Side-chain substitutions in a minibinder against a 4-vinyl reductase domain

The target is a 4-vinyl reductase 4VR domain-containing protein from Geobacteraceae.

Target sequence: MSTSDDLYLIDLKPEDYRMAFTEVAFLMDSFAAAIDNIMGSVTAPVGRIAGRDTAKKLPVHLSDPTLEVVAQLLRERMCAGFDFTLEQGKLSFSTCIVREVCALRGIETGGALCRLFHAYLDGMMDGLLYRPVKSAIIATGAICHVELEIR

Starting minibinder sequence: NSERVLKIVSAKKKINGKEVTLEAKLSEVNGKIRLELSIFDKDGNLLFSISREFPPHLLKIIRELHDEVAKFIQ

Computed backbone of the complex, before any changes:
């Protein structure tokens, strides 16, 4: 008999989570854009700090990491949005939940939300490589291309 | 007309000589869940606000997402 537990476990559908995430991402896009308008282009530093903090909380220790090791770790340990390929210092996002959100809400790809997400990714890589990482979105569309600079 | 505040996260940011307070407020309003993001100047004047309301059965999801938003505020 599982009736009482089933009632409490009549849980959220995948579509509920996607809808909620999409609406909150829309709020974040608007919020990030407003911050940039009011204070100048400051959302990138905020995203980077958040990414570094996330990297510190991962239960991993890397000795002399390479970009390839870090990229694979991120793909294995993180959820949607880290589904990219890496080749010769470039990331290719053939699937990207942020791009899907942009399409669903009519938000420009490569705008405030995308810049915040990529700053977050830069911060995570920075924290795992122990070296500064800076990325630039060089193409958007069905596949987004991002070039990495590691110092 | 009833509002019950569930959680507020706020932080002051000072960048390029400008100071603002960023706020993420999670509340119950008339039986729905409300997530509101706001920016205030140094004197407490509202500069920007945006919000969305959600059905109450989404509370767990919205609470988790509010926690993720708070990372960017703090």
């Amino acid at each position: 008999m599982s009736t009482s537990d089933d009632l409490y476990l009549i849980d959220l559908k995948p579509e509920d989570y996607r809808m909620a995430f999409t609406e909150v991402a829309f709020l974040m896009d608007s919020f990030a854009a407003a911050i940039d308008n009011i204070m100048g282009s400051v959302t990138a530093p905020v995203g980077r700090i958040a990414g570094r903090d996330t990297a510190k909380k991962l239960p991993v220790h890397l000795s002399d990491p390479t970009l390839e090791v870090v990229a694979q770790l991120l793909r294995e340990r993180m959820c949607a949005g880290f589904d990219f390929t890496l080749e010769q210092g470039k990331l290719s996002f053939s699937t990207c939940i942020v791009r899907e959100v942009c399409a669903l809400r009519g938000i420009e790809t490569g705008g405030a939300l995308c810049r915040l997400f990529h700053a977050y990714l830069d911060g995570m890589m920075d924290g795992l490589l122990y070296r500064p990482v800076k990325s630039a979105i060089i193409a958007t569309g069905a596949i987004c291309h991002v070039e990495l600079e590691i110092r | 007309n009833s509002e019950r505040v569930l959680k507020i996260v706020s932080a002051k940011k000072k960048i390029n000589g400008k100071e603002v307070t960023l706020e993420a407020k999670l509340s119950e309003v008339n039986g729905k869940i409300r997530l509101e993001l706001s920016i205030f100047d140094k004197d407490g004047n509202l500069l920007f606000s945006i919000s969305r309301e959600f059905p109450p059965h989404l509370l767990k999801i919205i609470r988790e997402l509010h926690d993720e938003v708070a990372k960017f505020i703090q």

All structures and binding effects here are computed, and would need experiments to confirm them.

Binder Ile73, in the helix, rests on target Phe31. True or false: with Ile73→Tyr, predicted binding falls below that of the starting design?

Result: True, so the starting design remains the current lead. Tyrosine still meets Phe31 while contacts shift elsewhere along the helix, perhaps to accommodate the larger ring.

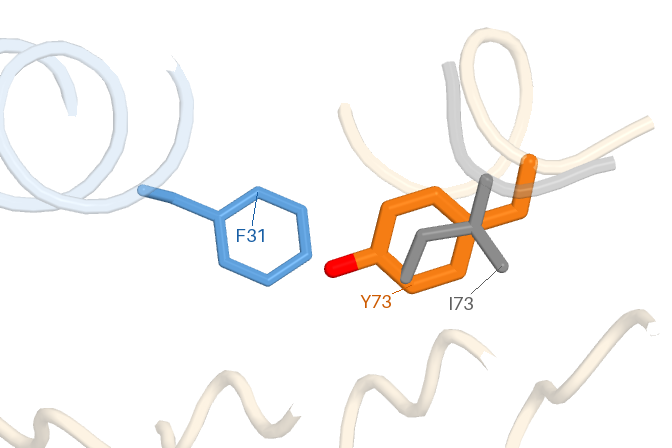
Ile73→Tyr beside target Phe31, with the old side chain gray, the new one orange and target residues blue. In every panel, a dashed line is a polar contact in that particular model; the text goes by what most predictions agree on, which may be fewer bonds.

Binder Ile15, in the first strand, lies against target Met39 and Val42. Does Ile15→Phe damage the interface?

Result: No, it likely benefits binding, and this variant becomes the current lead. The ring keeps both contacts and reaches target Pro45, probably covering more of this nonpolar patch.

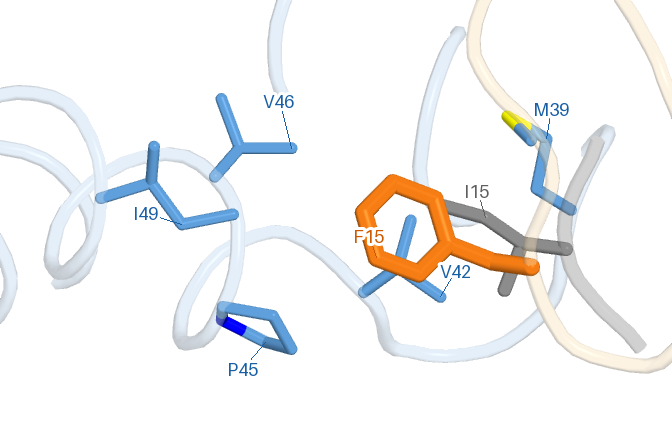
Ile15→Phe with target Met39, Val42 and Pro45.

Binder Asn16, in a loop, hydrogen-bonds to the backbone of target Met39. Is binding preserved in the Asn16→Thr variant?

Result: Yes, essentially preserved in the prediction, and the lead keeps Asn16. Threonine makes the same bond, so it seems an even exchange.

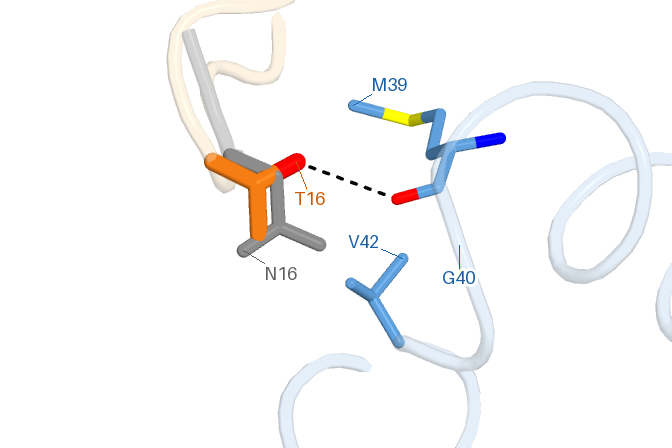
Asn16→Thr near target Met39, Gly40 and Val42.

Binder Val69, in the helix, touches target Met28. Would dropping Val69→Trp from the panel mean missing a better binder?

Result: No, predicted binding declines sharply, and Val69 stays. Tryptophan adds target Phe31 and Leu116, but other helix contacts change too, suggesting that its bulk alters how the helix sits.

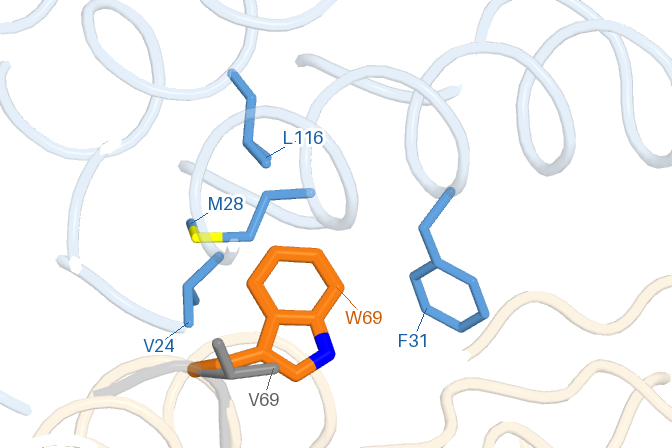
Val69→Trp among target Met28, Phe31 and Leu116.

Binder Phe15 covers target Met39, Val42 and Pro45, while helix residue Phe72 nestles among target Met28, Val46, Gly47, Ala50, Leu116 and Tyr120. How does Phe15→Tyr + Phe72→Tyr alter recognition?

Result: Predicted recognition worsens, and both phenylalanines stay. Tyr15 keeps its partners, but Tyr72 loses Val46 and Gly47. A hydroxyl may be costly in either nonpolar setting.

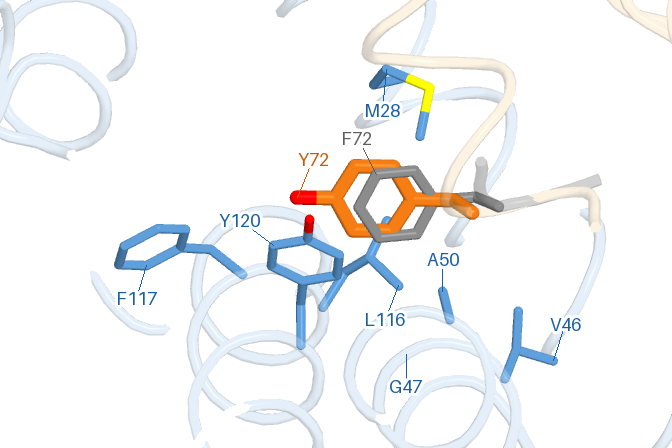
Phe72→Tyr among target Met28, Val46, Gly47, Ala50, Leu116 and Tyr120.

Along the binder's helix, Ile61 contacts target Leu12, Asp16 and Tyr17, Ile62 grazes target Ala20, and Val69 meets target Met28. With Ile61→Val + Ile62→Val + Val69→Ile, is binding tightened or loosened?

Result: Loosened, by the look of the model, so the lead stands. Val61 retains only Tyr17, Val62 still grazes Ala20, and Ile69 adds target Val24. Lost reach at 61 could contribute, though the three effects cannot be separated.

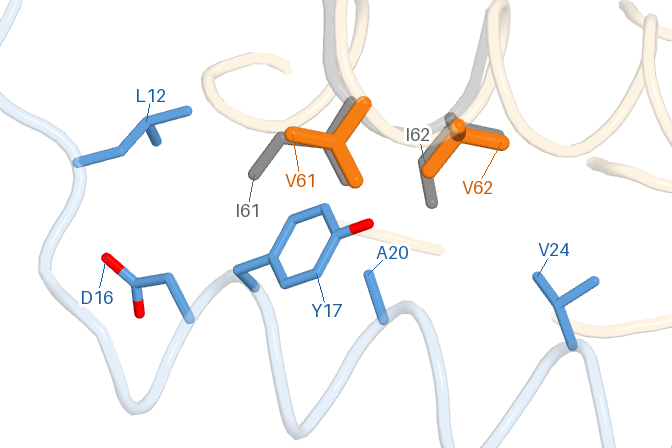
Ile61→Val + Ile62→Val near target Leu12, Asp16, Tyr17 and Ala20.

Binder Ile50, in the fourth strand, touches target Leu27. In the helix, Leu58 meets target Asp16 and His66 has no lasting target contact. True or false: Ile50→Glu + Leu58→Tyr + His66→Phe weakens predicted binding?

Result: False; it is predicted to bind better, and all three enter the lead. Tyr58 lies against target Leu12, Asp16 and Ala20 and hydrogen-bonds to Asp16. Glu50 only skims Leu27, and Phe66 makes no consistent target contact. Tyrosine offers the most visible explanation, but the gain belongs to the trio.

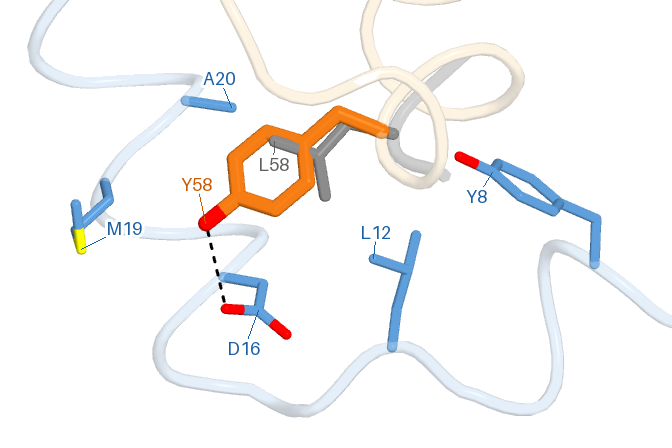
Leu58→Tyr with target Leu12, Asp16 and Ala20.

Binder Leu35, in the third strand, rests on target Val24, and binder Glu50 skims target Leu27. Does Leu35→Arg + Glu50→Arg harm the interface?

Result: Yes, binding likely suffers badly, and the lead is unchanged. The model finds no reliable binding position, so new contacts cannot be read. A long, charged side chain facing nonpolar Val24 is one plausible cause.

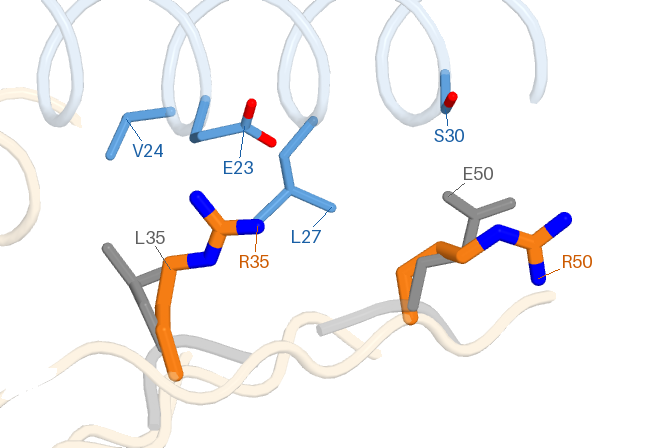
Leu35→Arg + Glu50→Arg, overlaid on the earlier design's pose, near target Val24 and Leu27.

In the current lead, Asn16 hydrogen-bonds to the backbone of target Met39 and Gly40, while Tyr58 engages target Leu12, Asp16 and Ala20. Does binding survive Asn16→Gln + Tyr58→Ala?

Result: Yes, predicted binding is about the same, and the lead is retained. Neither new residue holds a target contact. The contacts do not explain this tolerance, which cautions against crediting Tyr58 for the earlier gain.

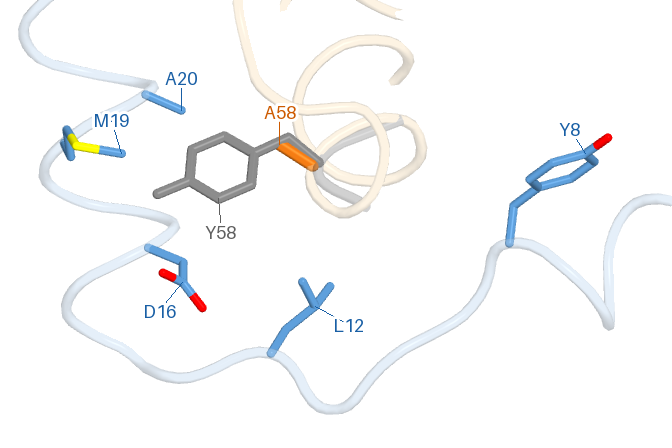
Tyr58→Ala near target Leu12, Asp16 and Ala20.

Binder Tyr58 lies on target Leu12 and Ala20 and bonds to target Asp16. Would passing over Tyr58→Lys mean missing a better binder?

Result: No, predicted binding drops steeply, and Tyr58 stays. Lysine only brushes target Asp16 and Met19, and binder Leu35 and Phe54 lose target Val24. Since alanine was tolerated alongside Gln16, the trouble may be a poorly paired charge near nonpolar surface, more than the missing ring.

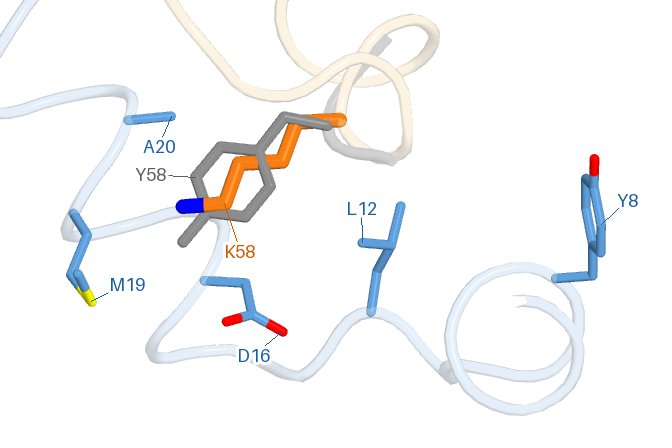
Tyr58→Lys near target Asp16 and Met19.

Binder Lys71, near the helix's end, lightly touches target Ala50, Thr54 and Tyr120. How does Lys71→Pro affect recognition?

Result: Predicted recognition is about unchanged, and the lead keeps lysine. Proline settles against Ala50. It usually disrupts helices, but may cost little so close to the chain's end.

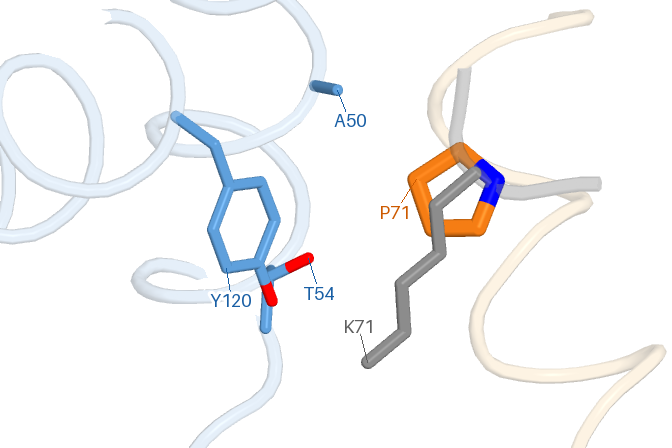
Lys71→Pro near target Ala50, Thr54 and Tyr120.

Binder Leu22, in the second strand, contacts target Phe31 and Ile35, and helix residue Leu65 contacts target Ala20, Phe21 and Val24. Does Leu22→Phe + Leu65→Tyr tighten or loosen binding?

Result: It is predicted to tighten it, and the pair joins the lead. Both keep their partners, with Phe22 adding target Met39 and Val46, and Tyr65 hydrogen-bonding to the backbone of target Tyr17. Fuller packing and a satisfied hydroxyl could both help.

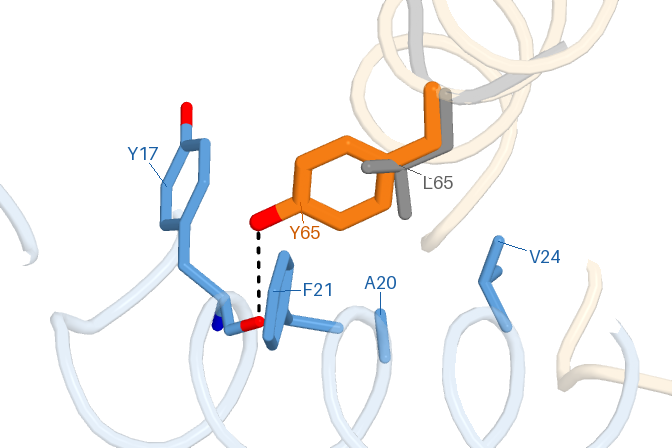
Leu65→Tyr with target Tyr17, Ala20, Phe21 and Val24.

Binder Ile39, in the third strand, meets target Phe31, Ala34, Ile35 and Ile38. True or false: Ile39→Val lowers predicted binding?

Result: False; it is expected to bind about as well, and the lead keeps Ile39. Valine holds Phe31 and Ile38, which may be enough, while binder Lys18 picks up target Met39.

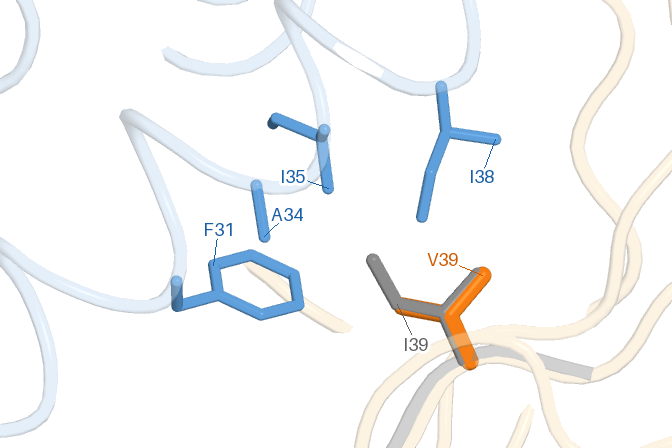
Ile39→Val with target Phe31, Ala34, Ile35 and Ile38.

Binder Arg52, in the fourth strand, forms a salt bridge with target Glu23 and lies along target Phe26 and Leu27. Binder Lys71 grazes target Ala50, Thr54 and Tyr120. Does Arg52→Phe + Lys71→Phe hurt the interface?

Result: Yes, binding likely suffers, so neither is kept. Phe52 touches only Glu23, while Phe71 contacts target Ala50, Asp53, Thr54 and Lys57. Packing on that largely polar patch may not repay the lost salt bridge.

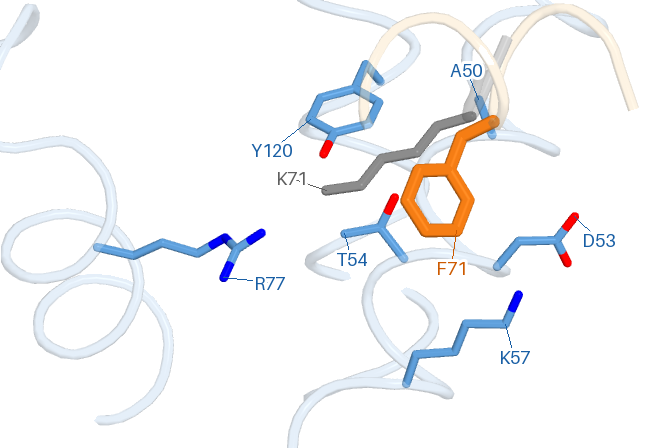
Lys71→Phe with target Ala50, Asp53, Thr54 and Lys57.

Binder Glu50 skims target Leu27 and Ser30, and binder Val69 touches target Met28. Is binding maintained with Glu50→Asp + Val69→Ile?

Result: No, predicted binding is reduced, and the lead stands. Asp50 meets Leu27 and hydrogen-bonds to Ser30, and Ile69 adds target Val24, though binder Ile61 loses target Asp16. Every enlargement at 69 has accompanied a decline, hinting at limited room, but isoleucine was never tried alone.

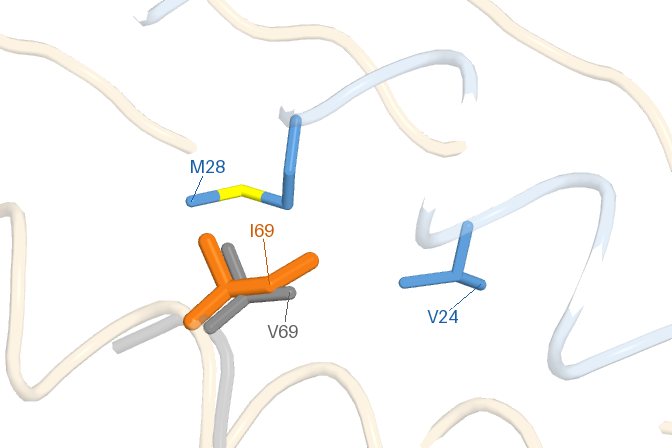
Val69→Ile with target Val24 and Met28.

Binder Leu35 covers target Val24 and Leu27, Arg52 pairs with target Glu23 beside Phe26 and Leu27, and helix residue Pro56 has no stable target contact. Would discarding Leu35→Arg + Arg52→Asn + Pro56→Met forfeit a better binder?

Result: No, predicted binding falls heavily, and none is kept. No dependable bound arrangement emerges. Arg35 is again a suspect, but asparagine also cannot form the salt bridge.

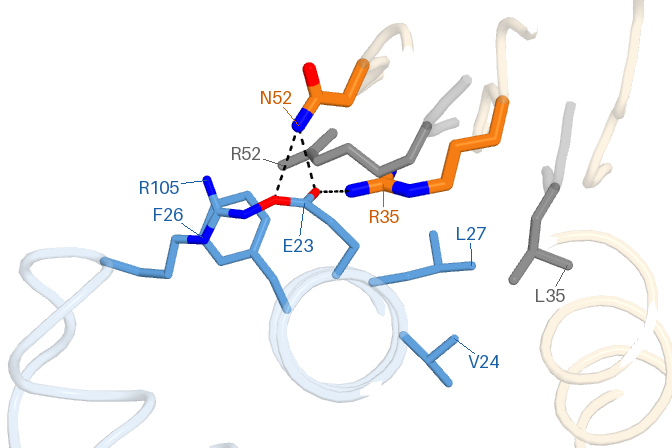
Arg52→Asn + Leu35→Arg near target Glu23, Val24, Phe26 and Leu27.

Binder Tyr65 bonds to the backbone of target Tyr17 and covers target Ala20, Phe21 and Val24. Binder Phe72 sits among target Met28, Gly47, Ala50, Leu116 and Tyr120. How does Tyr65→Glu + Phe72→Trp change recognition?

Result: Predicted recognition worsens greatly, leaving the lead in place. Trp72 keeps the same neighbours, whereas Glu65 retains only Val24. A charge on that nonpolar surface is a likely cost, though tryptophan's bulk may contribute.

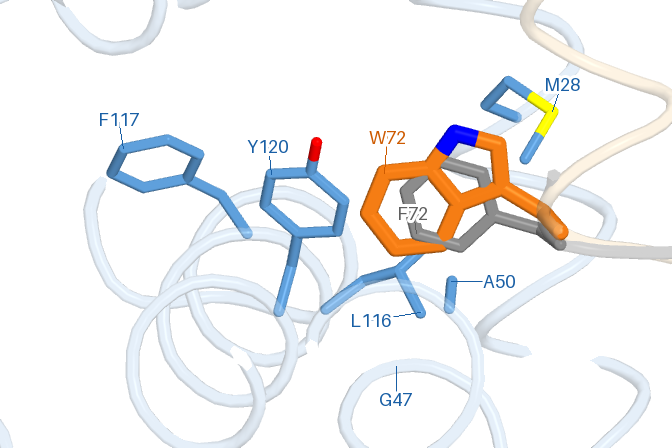
Phe72→Trp among target Met28, Gly47, Ala50, Leu116 and Tyr120.

Binder Phe15 now spans target Met39, Val42, Val46 and Ile49, and Phe72 fills its pocket between target Met28 and Tyr120. With Phe15→Met + Phe72→Asn, is binding tighter or looser?

Result: Much looser, by the look of the model, and both rings stay. Met15 keeps only Met39 and Val42, Asn72 hardly reaches the pocket walls, and binder Tyr65 loses its hydrogen bond. Both nonpolar sites are probably left underfilled.

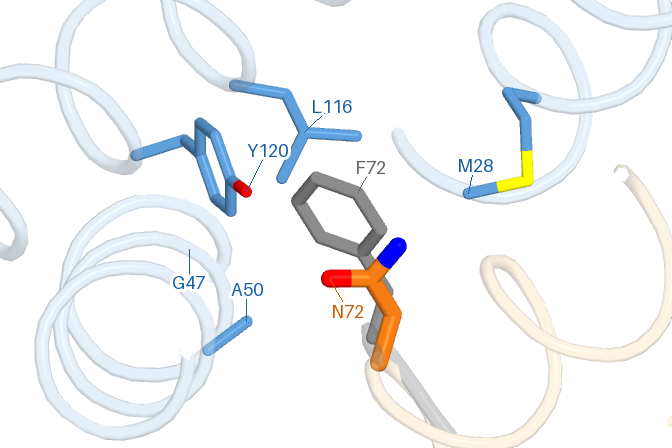
Phe72→Asn near target Met28, Gly47, Ala50, Leu116 and Tyr120.

The best design overall carries Ile15→Phe + Leu22→Phe + Ile50→Glu + Leu58→Tyr + Leu65→Tyr + His66→Phe. It is predicted to bind far better than the start, through a confidently modelled interface.

Final sequence: NSERVLKIVSAKKKFNGKEVTFEAKLSEVNGKIRLELSIFDKDGNLLFSESREFPPHYLKIIREYFDEVAKFIQ

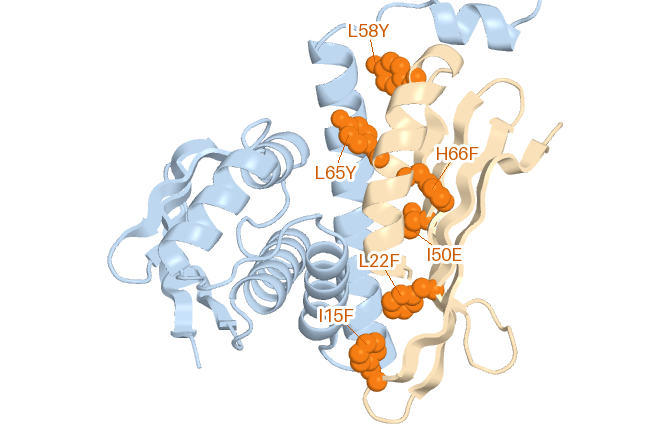
The final complex, with the target pale blue, the binder pale orange and side chains that differ from the start as orange spheres.

The predictions favor broad nonpolar coverage of this target's helices. Binder Phe15, the only substitution to help on its own, and Phe22 cover the area around target Met39 and Val46. Phe72 fills the pocket by target Met28 and Tyr120, and Tyr65 combines packing with a backbone hydrogen bond. Binder Leu35, Leu37, Ile39, Phe48, Ile61 and Ile73 supply further packing, while Arg52 pairs with target Glu23. Binder positions 16, 39 and 71 tolerate some change, as does 58 with alanine.

The predictions disfavor tryptophan at binder position 69, tyrosine at 73 and lysine at 58. Evidence from combined substitutions also argues against charges at 35 or 65, shortening Ile61, and replacing Arg52 or Phe72. Extra contacts alone do not ensure better predicted binding: the side chain must suit both the space and the polarity of its site.